Reading an antibody's grip on the phosphocarrier protein HPr

The binder, an antibody Fv made of VH and VL, covers the face of HPr that carries the histidine used in phosphate transfer. Around that histidine lie helix surfaces with greasy patches and positive charges, and loops with small residues and an acidic side chain. Every structure and every binding effect below is a prediction from computer-modelled interfaces, not a laboratory measurement. Residues are numbered sequentially along each chain as shown, not by an antibody numbering scheme.

Target, HPr from Eubacteriales: MRQFDYVIKDPEGLHARPAGLLVQCAKECTSKISISTSQASADAKKLFKVMGLGVASGEKFTVTVEGKDEAVDSDKIRAFLEANL
Starting binder: VH: QVQLQESGPGLVKPSETLSLTCTVSGGSNGLTRDSWIRQPPGKGLEWIGYIDPNGGAYYNPSLKSRVTISVDTAKNQFSLNLNSVTAADTAVYYCARRPYYPLDDDDEVRLTVVWGQGTPVTVSS VL: DIVMTQSPLSLPVTPGEPASMSCRSSQSLLALDFIYMLDWYLQKPGQSPQLLIYLASNRGSGVSDRFSGSGSGTNFTLKISRVEAEDVGVYYCMQSLFYPVTFGPGTKVDIK

Modelled complex:
């Protein structure tokens, strides 16, 4: 299991367009990926569950990656977030 | 079944603050997005803003400097404050609740969006 | 802001016959795969808006199967297979992919 925190920089937070980009990235991974706040957790491959977390710009969330490819997938998600969101 | 009801003054003087409350009754919708929308007389619908389950509020940029949306979970209410109103703010104000979907691994539930009946607000001396 | 346009703005209909209306957005409403953040609402005279279609093609809870939505990208269509008198009102499309959320100007449907 791999886990890291991220503070989203996109001015729209984790809403329709930014959430769609993240979910697309997560769906390219074979690992089980979840996104968590202090209040809720969502499967990172499910667009509307990710949007429902209500993550605003500048807020922190936690990514959890679990599976056979967790090291590679965790690095992919982190790099994607840092470059795009 | 969930119901929404707007309440607040129907007449507000120019330069004052418009304050409205939406009261939610009749159970729970799970995770929801709660919104304020307005409709000027004879015109279309304008999105004011919404509030996410975690309390994050998002506003129409045209109103952002004047608008605040807040929630009172103890009273099952969410509210709109619009500062420094003018005649251009005369409208019917609606609150609305939209559940997120799919909430679980089951995608078969069809969406319902619940609207209040609307409350007319006139800005006039 | 994403501009939503609707055509026609006025649509006279005959009960029992089909009707069709369109909505266009200034940019693609594609969020992911085939998910388009485009909803349709009906506002009957003197009433609040009510959801008809969400995500371009899904009927809301309790909505008659006489209503269907279709489209992709920037072009969307709402169809009524058999118009009834209670279908009178203004039909709005709404996009929620970009901020601010924006509505089209509406298509007013009247019996004629």
């Amino acid at each position: 299991m791999r886990q890291f925190d991220y503070v989203i920089k996109d001015p729209e937070g984790l809403h329709a367009r930014p959430a769609g980009l993240l979910v697309q990235c997560a769906k390219e991974c074979t690992s089980k990926i979840s996104i968590s706040t202090s209040q809720a957790s969502a499967d990172a491959k499910k667009l509307f569950k990710v949007m429902g977390l209500g993550v605003a710009s500048g807020e922190k969330f936690t990514v959890t990656v679990e599976g056979k490819d967790e090291a590679v997938d965790s690095d992919k998600i982190r790099a994607f977030l840092e470059a795009n969101l | 079944q969930v119901q929404l009801q707007e309440s607040g003054p129907g007449l507000v003087k120019p330069s004052e603050t418009l304050s409205l409350t939406c009261t939610v009754s009749g159970g729970s919708n799970g995770l929801t997005r709660d919104s304020w929308i307005r409709q000027p007389p004879g015109k279309g619908l304008e999105w004011i803003g919404y509030i996410d389950p975690n309390g994050g509020a998002y506003y129409n940029p045209s109103l952002k400097s004047r608008v605040t949306i807040s929630v009172d979970t103890a009273k099952n209410q969410f509210s709109l404050n619009l500062n420094s109103v003018t005649a251009a703010d005369t409208a019917v104000y609606y609150c609305a609740r939209r559940p997120y979907y799919p909430l679980d691994d089951d995608d078969e539930v069809r969406l319902t969006v619940v609207w209040g009946q609307g409350t007319p607000v006139t800005v006039s001396s | 802001d994403i501009v939503m346009t609707q055509s026609p703005l006025s649509l006279p209909v005959t009960p029992g016959e089909p009707a069709s209306m369109s909505c266009r957005s200034s940019q693609s409403l594609l969020a992911l795969d085939f998910i388009y953040m485009l909803d349709w609402y009906l506002q009957k005279p003197g009433q609040s808006p009510q959801l008809l279609i969400y995500l371009a093609s899904n009927r809301g809870s309790g909505v008659s199967d006489r209503f269907s939505g279709s489209g992709s990208g920037t072009n969307f269509t709402l169809k009524i297979s058999r118009v009834e008198a209670e279908d009178v009102g203004v039909y709005y499309c709404m996009q929620s992919l970009f901020y601010p959320v924006t509505f089209g100007p509406g298509t007013k449907v009247d019996i004629k």

At the outset, VH Arg33, Tyr50, Asp52 and Tyr58 gather around HPr His15. VH Tyr101 and several VL side chains cover the greasy patch near HPr Leu47 and Phe48, while VL Asp33 forms a salt bridge with HPr Lys27. The starting binder is the first parent. Each mutant is compared with the current parent, and replaces it only if predicted to bind better.

Problem 1. A mutant carries VH p.Asn54Tyr in CDR-H2 and VL p.Leu32Ser in CDR-L1. Do these edits help or harm predicted binding?
Solution. They harm it, so the parent stays. In the parent, Asn54 hydrogen-bonds to the backbone of HPr Leu53, and Leu32 packs against HPr Val23, Gln24 and Leu47. The mutant's modelled pose is too uncertain to show new contacts. Serine, small and polar, probably covers that greasy patch less well, though the two edits cannot be separated.

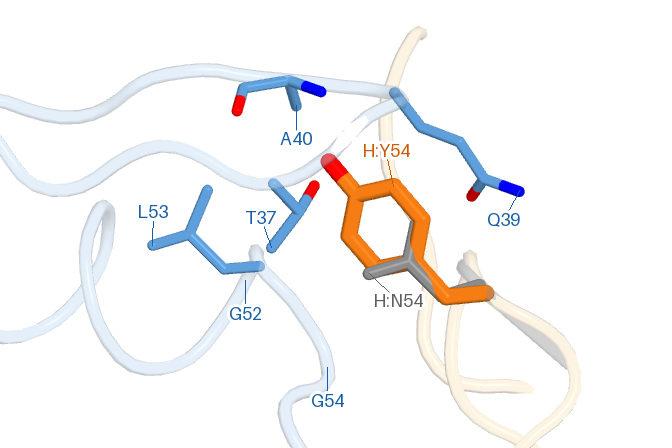
VH p.Asn54Tyr laid onto the parent's pose, near HPr Gly52, Leu53 and Gly54, with the old side chain gray, the new one orange and the target blue. Here and below, any dashes link polar atoms that lie close in one sampled model; the description keeps to bonds found in a majority of the models.

Problem 2. Next come VH p.Tyr58Ser in CDR-H2, VL p.Ala31Thr in CDR-L1 and VL p.Leu55Ile in CDR-L2. Should they go into the affinity-maturation round?
Solution. No; together they are predicted to undermine binding, and the parent stays. Tyr58 hydrogen-bonds to HPr His15 and packs on His15 and Ala56, Leu55 packs on HPr Phe48, and Ala31 only grazes the target. The mutant's placement is unreliable. Serine lacks tyrosine's ring, a likely loss beside His15, but the blame may be shared.

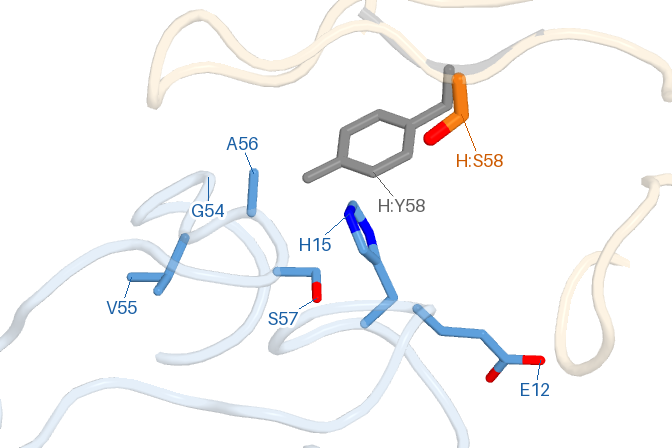
VH p.Tyr58Ser laid onto the parent's pose, near HPr Glu12, His15, Ala56 and Ser57.

Problem 3. A single edit, VH p.Pro53Arg, changes CDR-H2. Does it damage predicted binding?
Solution. It doesn't; binding is predicted to be about the same, and the parent is kept. Pro53 touches HPr Gln39 and Gly52 only lightly, and Arg53 finds no lasting partner. Elsewhere, VH Arg33 and Asp52 lose their hydrogen bonds to HPr His15, and Tyr50 loses its packing there. The contacts do not explain why these losses cost so little.

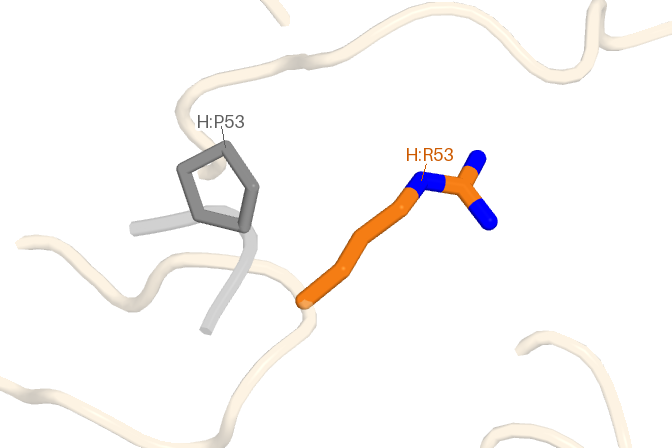
VH p.Pro53Arg, with the old binder laid onto the new pose and no target residue close enough to be drawn.

Problem 4. This mutant combines VH p.Tyr101Ile in CDR-H3 with VL p.Leu97Ser and p.Tyr99Leu in CDR-L3. Is it an upgrade?
Solution. No, a predicted downgrade; the parent stays. Tyr101 packs on HPr Phe48, Leu97 on Ala16 and Arg17, and Tyr99 on Glu12 and His15. No trustworthy pose shows what replaces them. Serine at 97 probably gives up apolar cover over Ala16, but the result belongs to all three edits.

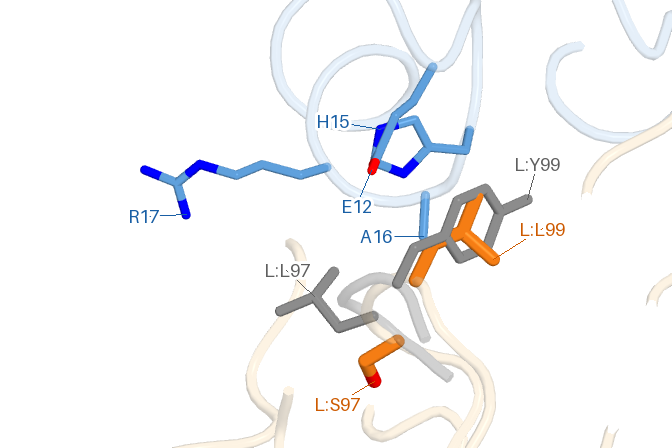
VL p.Tyr99Leu and p.Leu97Ser near HPr Glu12, His15, Ala16 and Arg17.

Problem 5. Consider VH p.Tyr100Lys in CDR-H3 with VL p.Ala31Gly and p.Ile35Val in CDR-L1. Help or harm?
Solution. Harm, by prediction, and the parent stays. Tyr100 packs on HPr Met51 and Gly52, and Ile35 on Leu47 and Phe48; Ala31 contributes little. The new contacts cannot be read with confidence. A charged lysine is probably a poor substitute for an aromatic ring against Met51, although the other edits may also contribute.

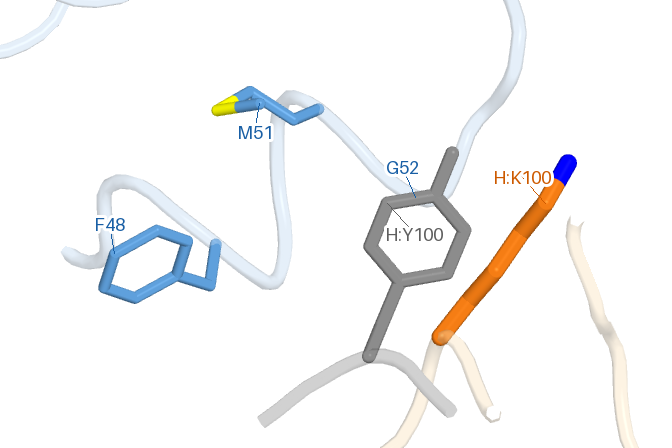
VH p.Tyr100Lys laid onto the parent's pose, near HPr Phe48, Met51 and Gly52.

Problem 6. Two larger side chains arrive: VH p.Tyr101Trp in CDR-H3 and VL p.Leu32Phe in CDR-L1. Are they worth taking into maturation?
Solution. No; the pair is predicted to weaken binding, so the parent stays. Tyr101 sits on HPr Phe48, and Leu32 on Val23, Gln24 and Leu47. The mutant's pose is too doubtful to interpret. Phenylalanine may be too bulky for the space leucine fills, but this mutant cannot say which edit hurts.

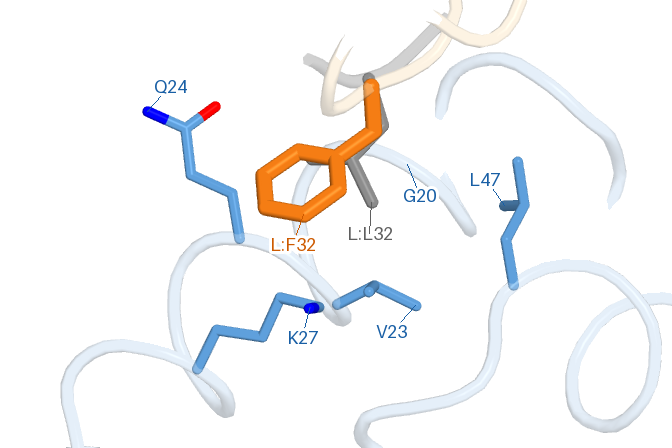
VL p.Leu32Phe near HPr Gly20, Val23, Gln24, Lys27 and Leu47.

Problem 7. Within CDR-H3, VH p.Tyr101Phe removes a hydroxyl and VH p.Asp104Ser removes a negative charge. Do they damage predicted binding?
Solution. They do; binding is predicted to suffer, and the parent stays. Tyr101 packs on HPr Phe48, while Asp104 just reaches HPr Lys49. No dependable new contacts emerge. Losing a negative charge near a lysine is one plausible cost, but the edits were made together.

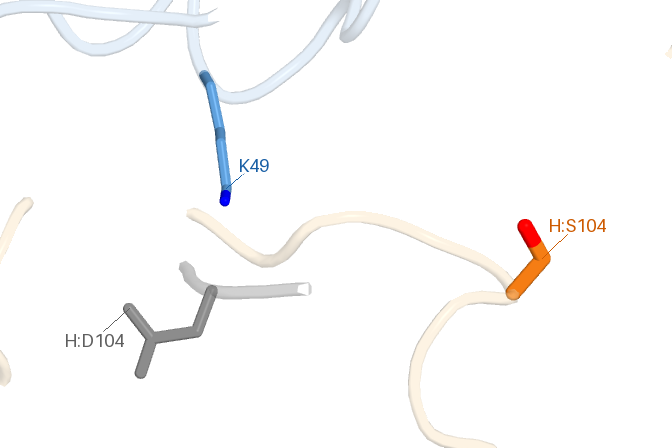
VH p.Asp104Ser laid onto the parent's pose, near HPr Lys49.

Problem 8. Neighbouring CDR-L3 residues change in VL p.Leu97Phe and p.Phe98His. Is this an upgrade?
Solution. Yes, a predicted upgrade, and this mutant becomes the parent. Leu97 packed on HPr Ala16 and Arg17; Phe97 packs on Arg17 and gains a backbone-to-backbone hydrogen bond with it. Phe98 packed on Arg17, whereas His98 packs on and hydrogen-bonds to Glu12. VL Tyr99 also gains a backbone hydrogen bond to Glu12. These gains come despite fewer VH contacts to His15. A polar histidine probably suits acidic Glu12 better than phenylalanine does, though credit stays with the pair.

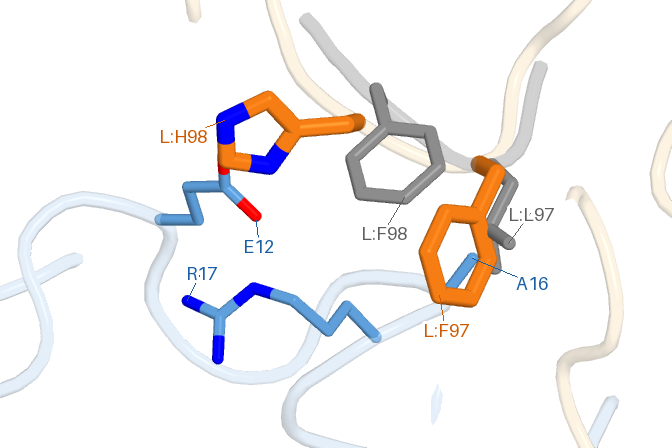
VL p.Leu97Phe and p.Phe98His near HPr Glu12, Ala16 and Arg17.

Problem 9. On the new parent, VL p.Met37Phe is made alone in CDR-L1. Does it help or harm?
Solution. It helps, by prediction, and becomes part of the parent. Met37 packs on HPr Ala16; Phe37 keeps that contact and adds Met51. VH Tyr58 also gains packing on Ser57. The broad aromatic ring probably covers more of this apolar surface, and here the edit stands alone.

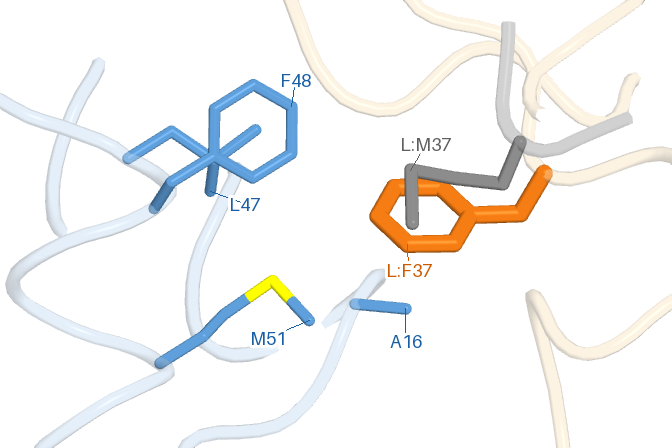
VL p.Met37Phe near HPr Ala16, Leu47, Phe48 and Met51.

Problem 10. A mutant joins VH p.Pro53Lys in CDR-H2 with VL p.Phe37Leu in CDR-L1 and VL p.His98Tyr in CDR-L3. Should it enter the maturation round?
Solution. No; it is predicted to bind far worse, and the parent stays. Residue 53 has no lasting contact before or after. Leu37 loses Met51 and only brushes Ala16. In this parent His98 hydrogen-bonds to and packs on HPr Arg17; Tyr98 keeps only the packing. VH Tyr58 leaves Ser57, and VL Tyr99 loses its backbone bond to Glu12. The smaller Leu37 probably contributes to the drop, but its share is unknown.

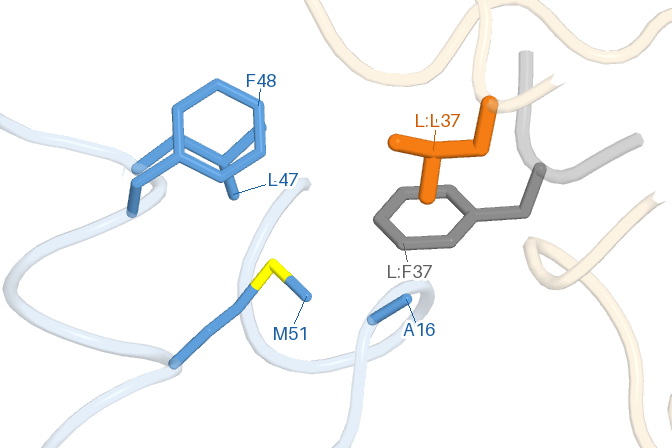
VL p.Phe37Leu near HPr Ala16, Leu47, Phe48 and Met51.

Problem 11. VH p.Pro102Ile changes CDR-H3 alone. Does it damage binding?
Solution. It doesn't; predicted binding is about level, and the parent is retained. Neither side chain holds a lasting target contact. Elsewhere, VH Tyr58 gains a hydrogen bond to HPr Glu12 but loses packing on Pro11 and Ser57. VH Val109 reaches Phe48 and VL Phe37 reaches Leu47, while VL Tyr99 loses its backbone bond to Glu12. These gains and losses may roughly cancel.

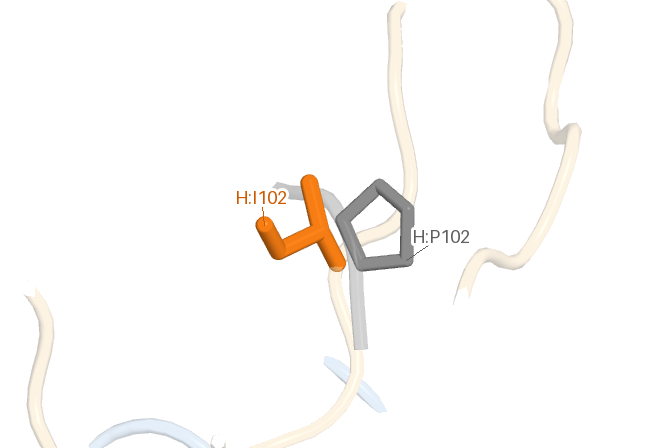
VH p.Pro102Ile, with no target residue close enough to be drawn.

Problem 12. Two CDR-L3 edits, VL p.His98Tyr and p.Tyr99Leu, are made together. Upgrade, downgrade or sidegrade?
Solution. A predicted downgrade; the parent stays. Tyr98 still packs on HPr Arg17 but lacks histidine's hydrogen bond. Leu99 still packs on Glu12 but lacks the backbone bond. New packing by VL Leu32 on Lys27 and Phe37 on Leu47 does not make up for this. Lost polar contacts are the likely reason, shared between the edits.

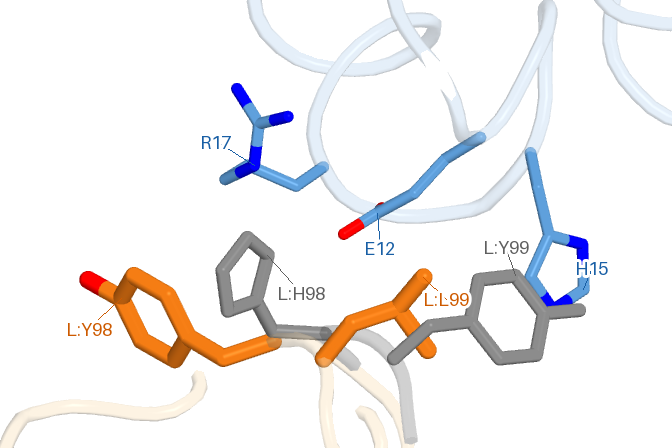
VL p.Tyr99Leu and p.His98Tyr near HPr Glu12, His15 and Arg17.

Problem 13. VH p.Asp104Ser in CDR-H3 is paired with VL p.Phe97Leu in CDR-L3. Help or harm?
Solution. Harm, and by a wide predicted margin; the parent stays. Residue 104 only grazes HPr Lys49 either way. Leu97 still packs on Ala16 and Arg17 but loses the backbone bond to Arg17, and VL Tyr99 loses its own to Glu12. Leucine's smaller, non-aromatic side chain may hold this loop less well, though Ser104 could share the blame.

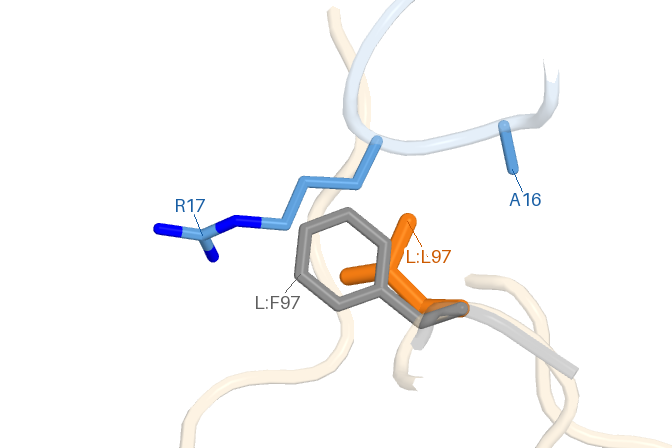
VL p.Phe97Leu near HPr Ala16 and Arg17.

Problem 14. VH p.Tyr100Met and p.Tyr101Trp in CDR-H3 join VL p.Tyr99Leu in CDR-L3. Should this trio go forward?
Solution. Yes; it is predicted to boost binding and becomes the parent. Met100 packs on HPr Gly52 where Tyr100 packed on Gly54. Trp101 keeps Phe48 and Met51. Leu99 keeps its packing on Glu12 but loses the backbone bond. VH Tyr50 regains both packing and a hydrogen bond at His15, and Tyr58 trades packing on Pro11 and Ser57 for a hydrogen bond to Ser57's backbone. Tryptophan's large ring probably suits the greasy patch, but the trio shares the credit.

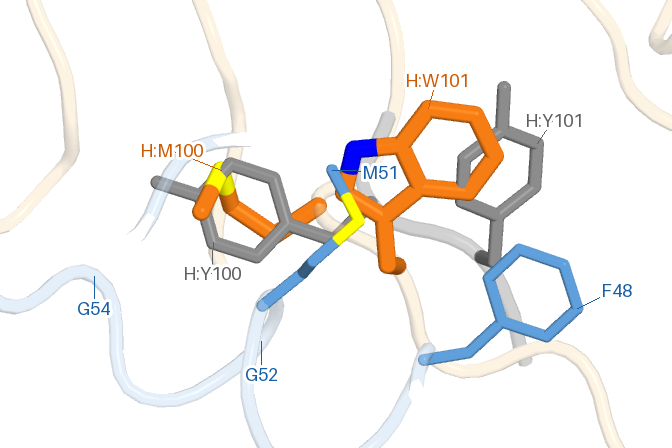
VH p.Tyr101Trp and p.Tyr100Met near HPr Phe48, Met51, Gly52 and Gly54.

Problem 15. Three CDR-H3 edits follow: VH p.Met100Tyr, p.Pro102Ile and p.Val109Pro. Do they damage binding?
Solution. They do, by prediction, and the parent stays. Yet Tyr100 packs on HPr His15, Gly52 and Gly54, more than Met100 does, and VL Leu99 gains a backbone bond to Glu12. Ile102 loses a faint touch on Lys49, and residue 109 has no lasting contact either way. The contacts do not explain the decline.

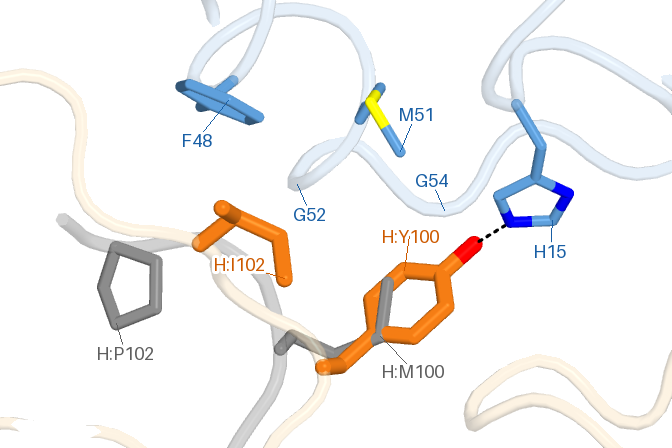
VH p.Met100Tyr and p.Pro102Ile near HPr His15, Phe48, Met51, Gly52 and Gly54.

Problem 16. VH p.Leu31Gly in CDR-H1 and p.Met100Tyr in CDR-H3 are combined with VL p.Leu32Val in CDR-L1. Is this an upgrade?
Solution. Yes, a predicted upgrade, and it becomes the parent. Residue 31 has no lasting target contact before or after. Tyr100 hydrogen-bonds to HPr His15 and to the backbone of Met51, and packs on Gly52 and Gly54. Val32 keeps Val23, Gln24 and Leu47, adding Gly20 but leaving Lys27, on which VL Asp33 now packs. VL Leu99 gains a backbone bond to Glu12. VH Tyr50 loses His15 and Asn54 loses a hydrogen bond to Glu59. Tyrosine's mix of ring and hydroxyl probably helps at 100, but the edits share the credit.

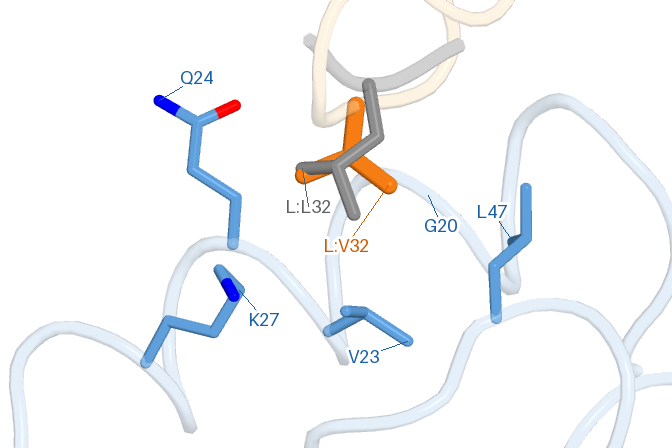
VL p.Leu32Val near HPr Gly20, Val23, Gln24, Lys27 and Leu47.

This last mutant is the overall best, predicted to bind far better than the starting binder.

Final binder: VH: QVQLQESGPGLVKPSETLSLTCTVSGGSNGGTRDSWIRQPPGKGLEWIGYIDPNGGAYYNPSLKSRVTISVDTAKNQFSLNLNSVTAADTAVYYCARRPYWPLDDDDEVRLTVVWGQGTPVTVSS VL: DIVMTQSPLSLPVTPGEPASMSCRSSQSLLAVDFIYFLDWYLQKPGQSPQLLIYLASNRGSGVSDRFSGSGSGTNFTLKISRVEAEDVGVYYCMQSFHLPVTFGPGTKVDIK

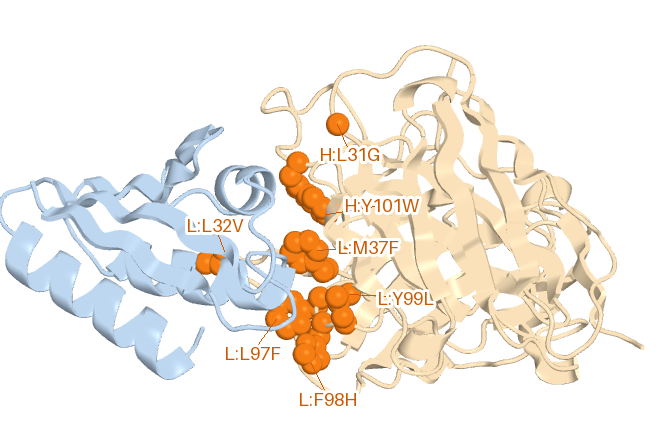
The whole final complex, with HPr pale blue, the binder pale orange and the side chains that differ from the start shown as orange spheres.

What does this target want from a binder? The predictions favor broad apolar cover over HPr Ala16, Leu47, Phe48 and Met51. The clearest lesson is VL 37, where phenylalanine improves on methionine in a single edit. VH Trp101 also serves this patch in the final design, but it fails in one combination and succeeds in another, so its value depends on its partners. At VL 32, a modest apolar side chain looks best: valine appears in a winning mutant, serine and phenylalanine in losing ones.

Around Glu12, His15 and Arg17, the predictions favor side chains that can hydrogen-bond as well as pack. VH Tyr100 and VL His98 fill that role, while VL Phe97 adds a backbone bond to Arg17; the evidence for each comes from combined edits. VL Leu99 is acceptable only in some settings. VL Asp33 suits positive Lys27 by charge, although no mutant tests it. It seems wise to avoid serine at VL 32 or 97, lysine at VH 100 and the loss of VH Tyr58's ring, with the caution that none of these was tried alone. VH 53 and 102 make little lasting contact in most models, and the single edits there change little, so they offer less to gain.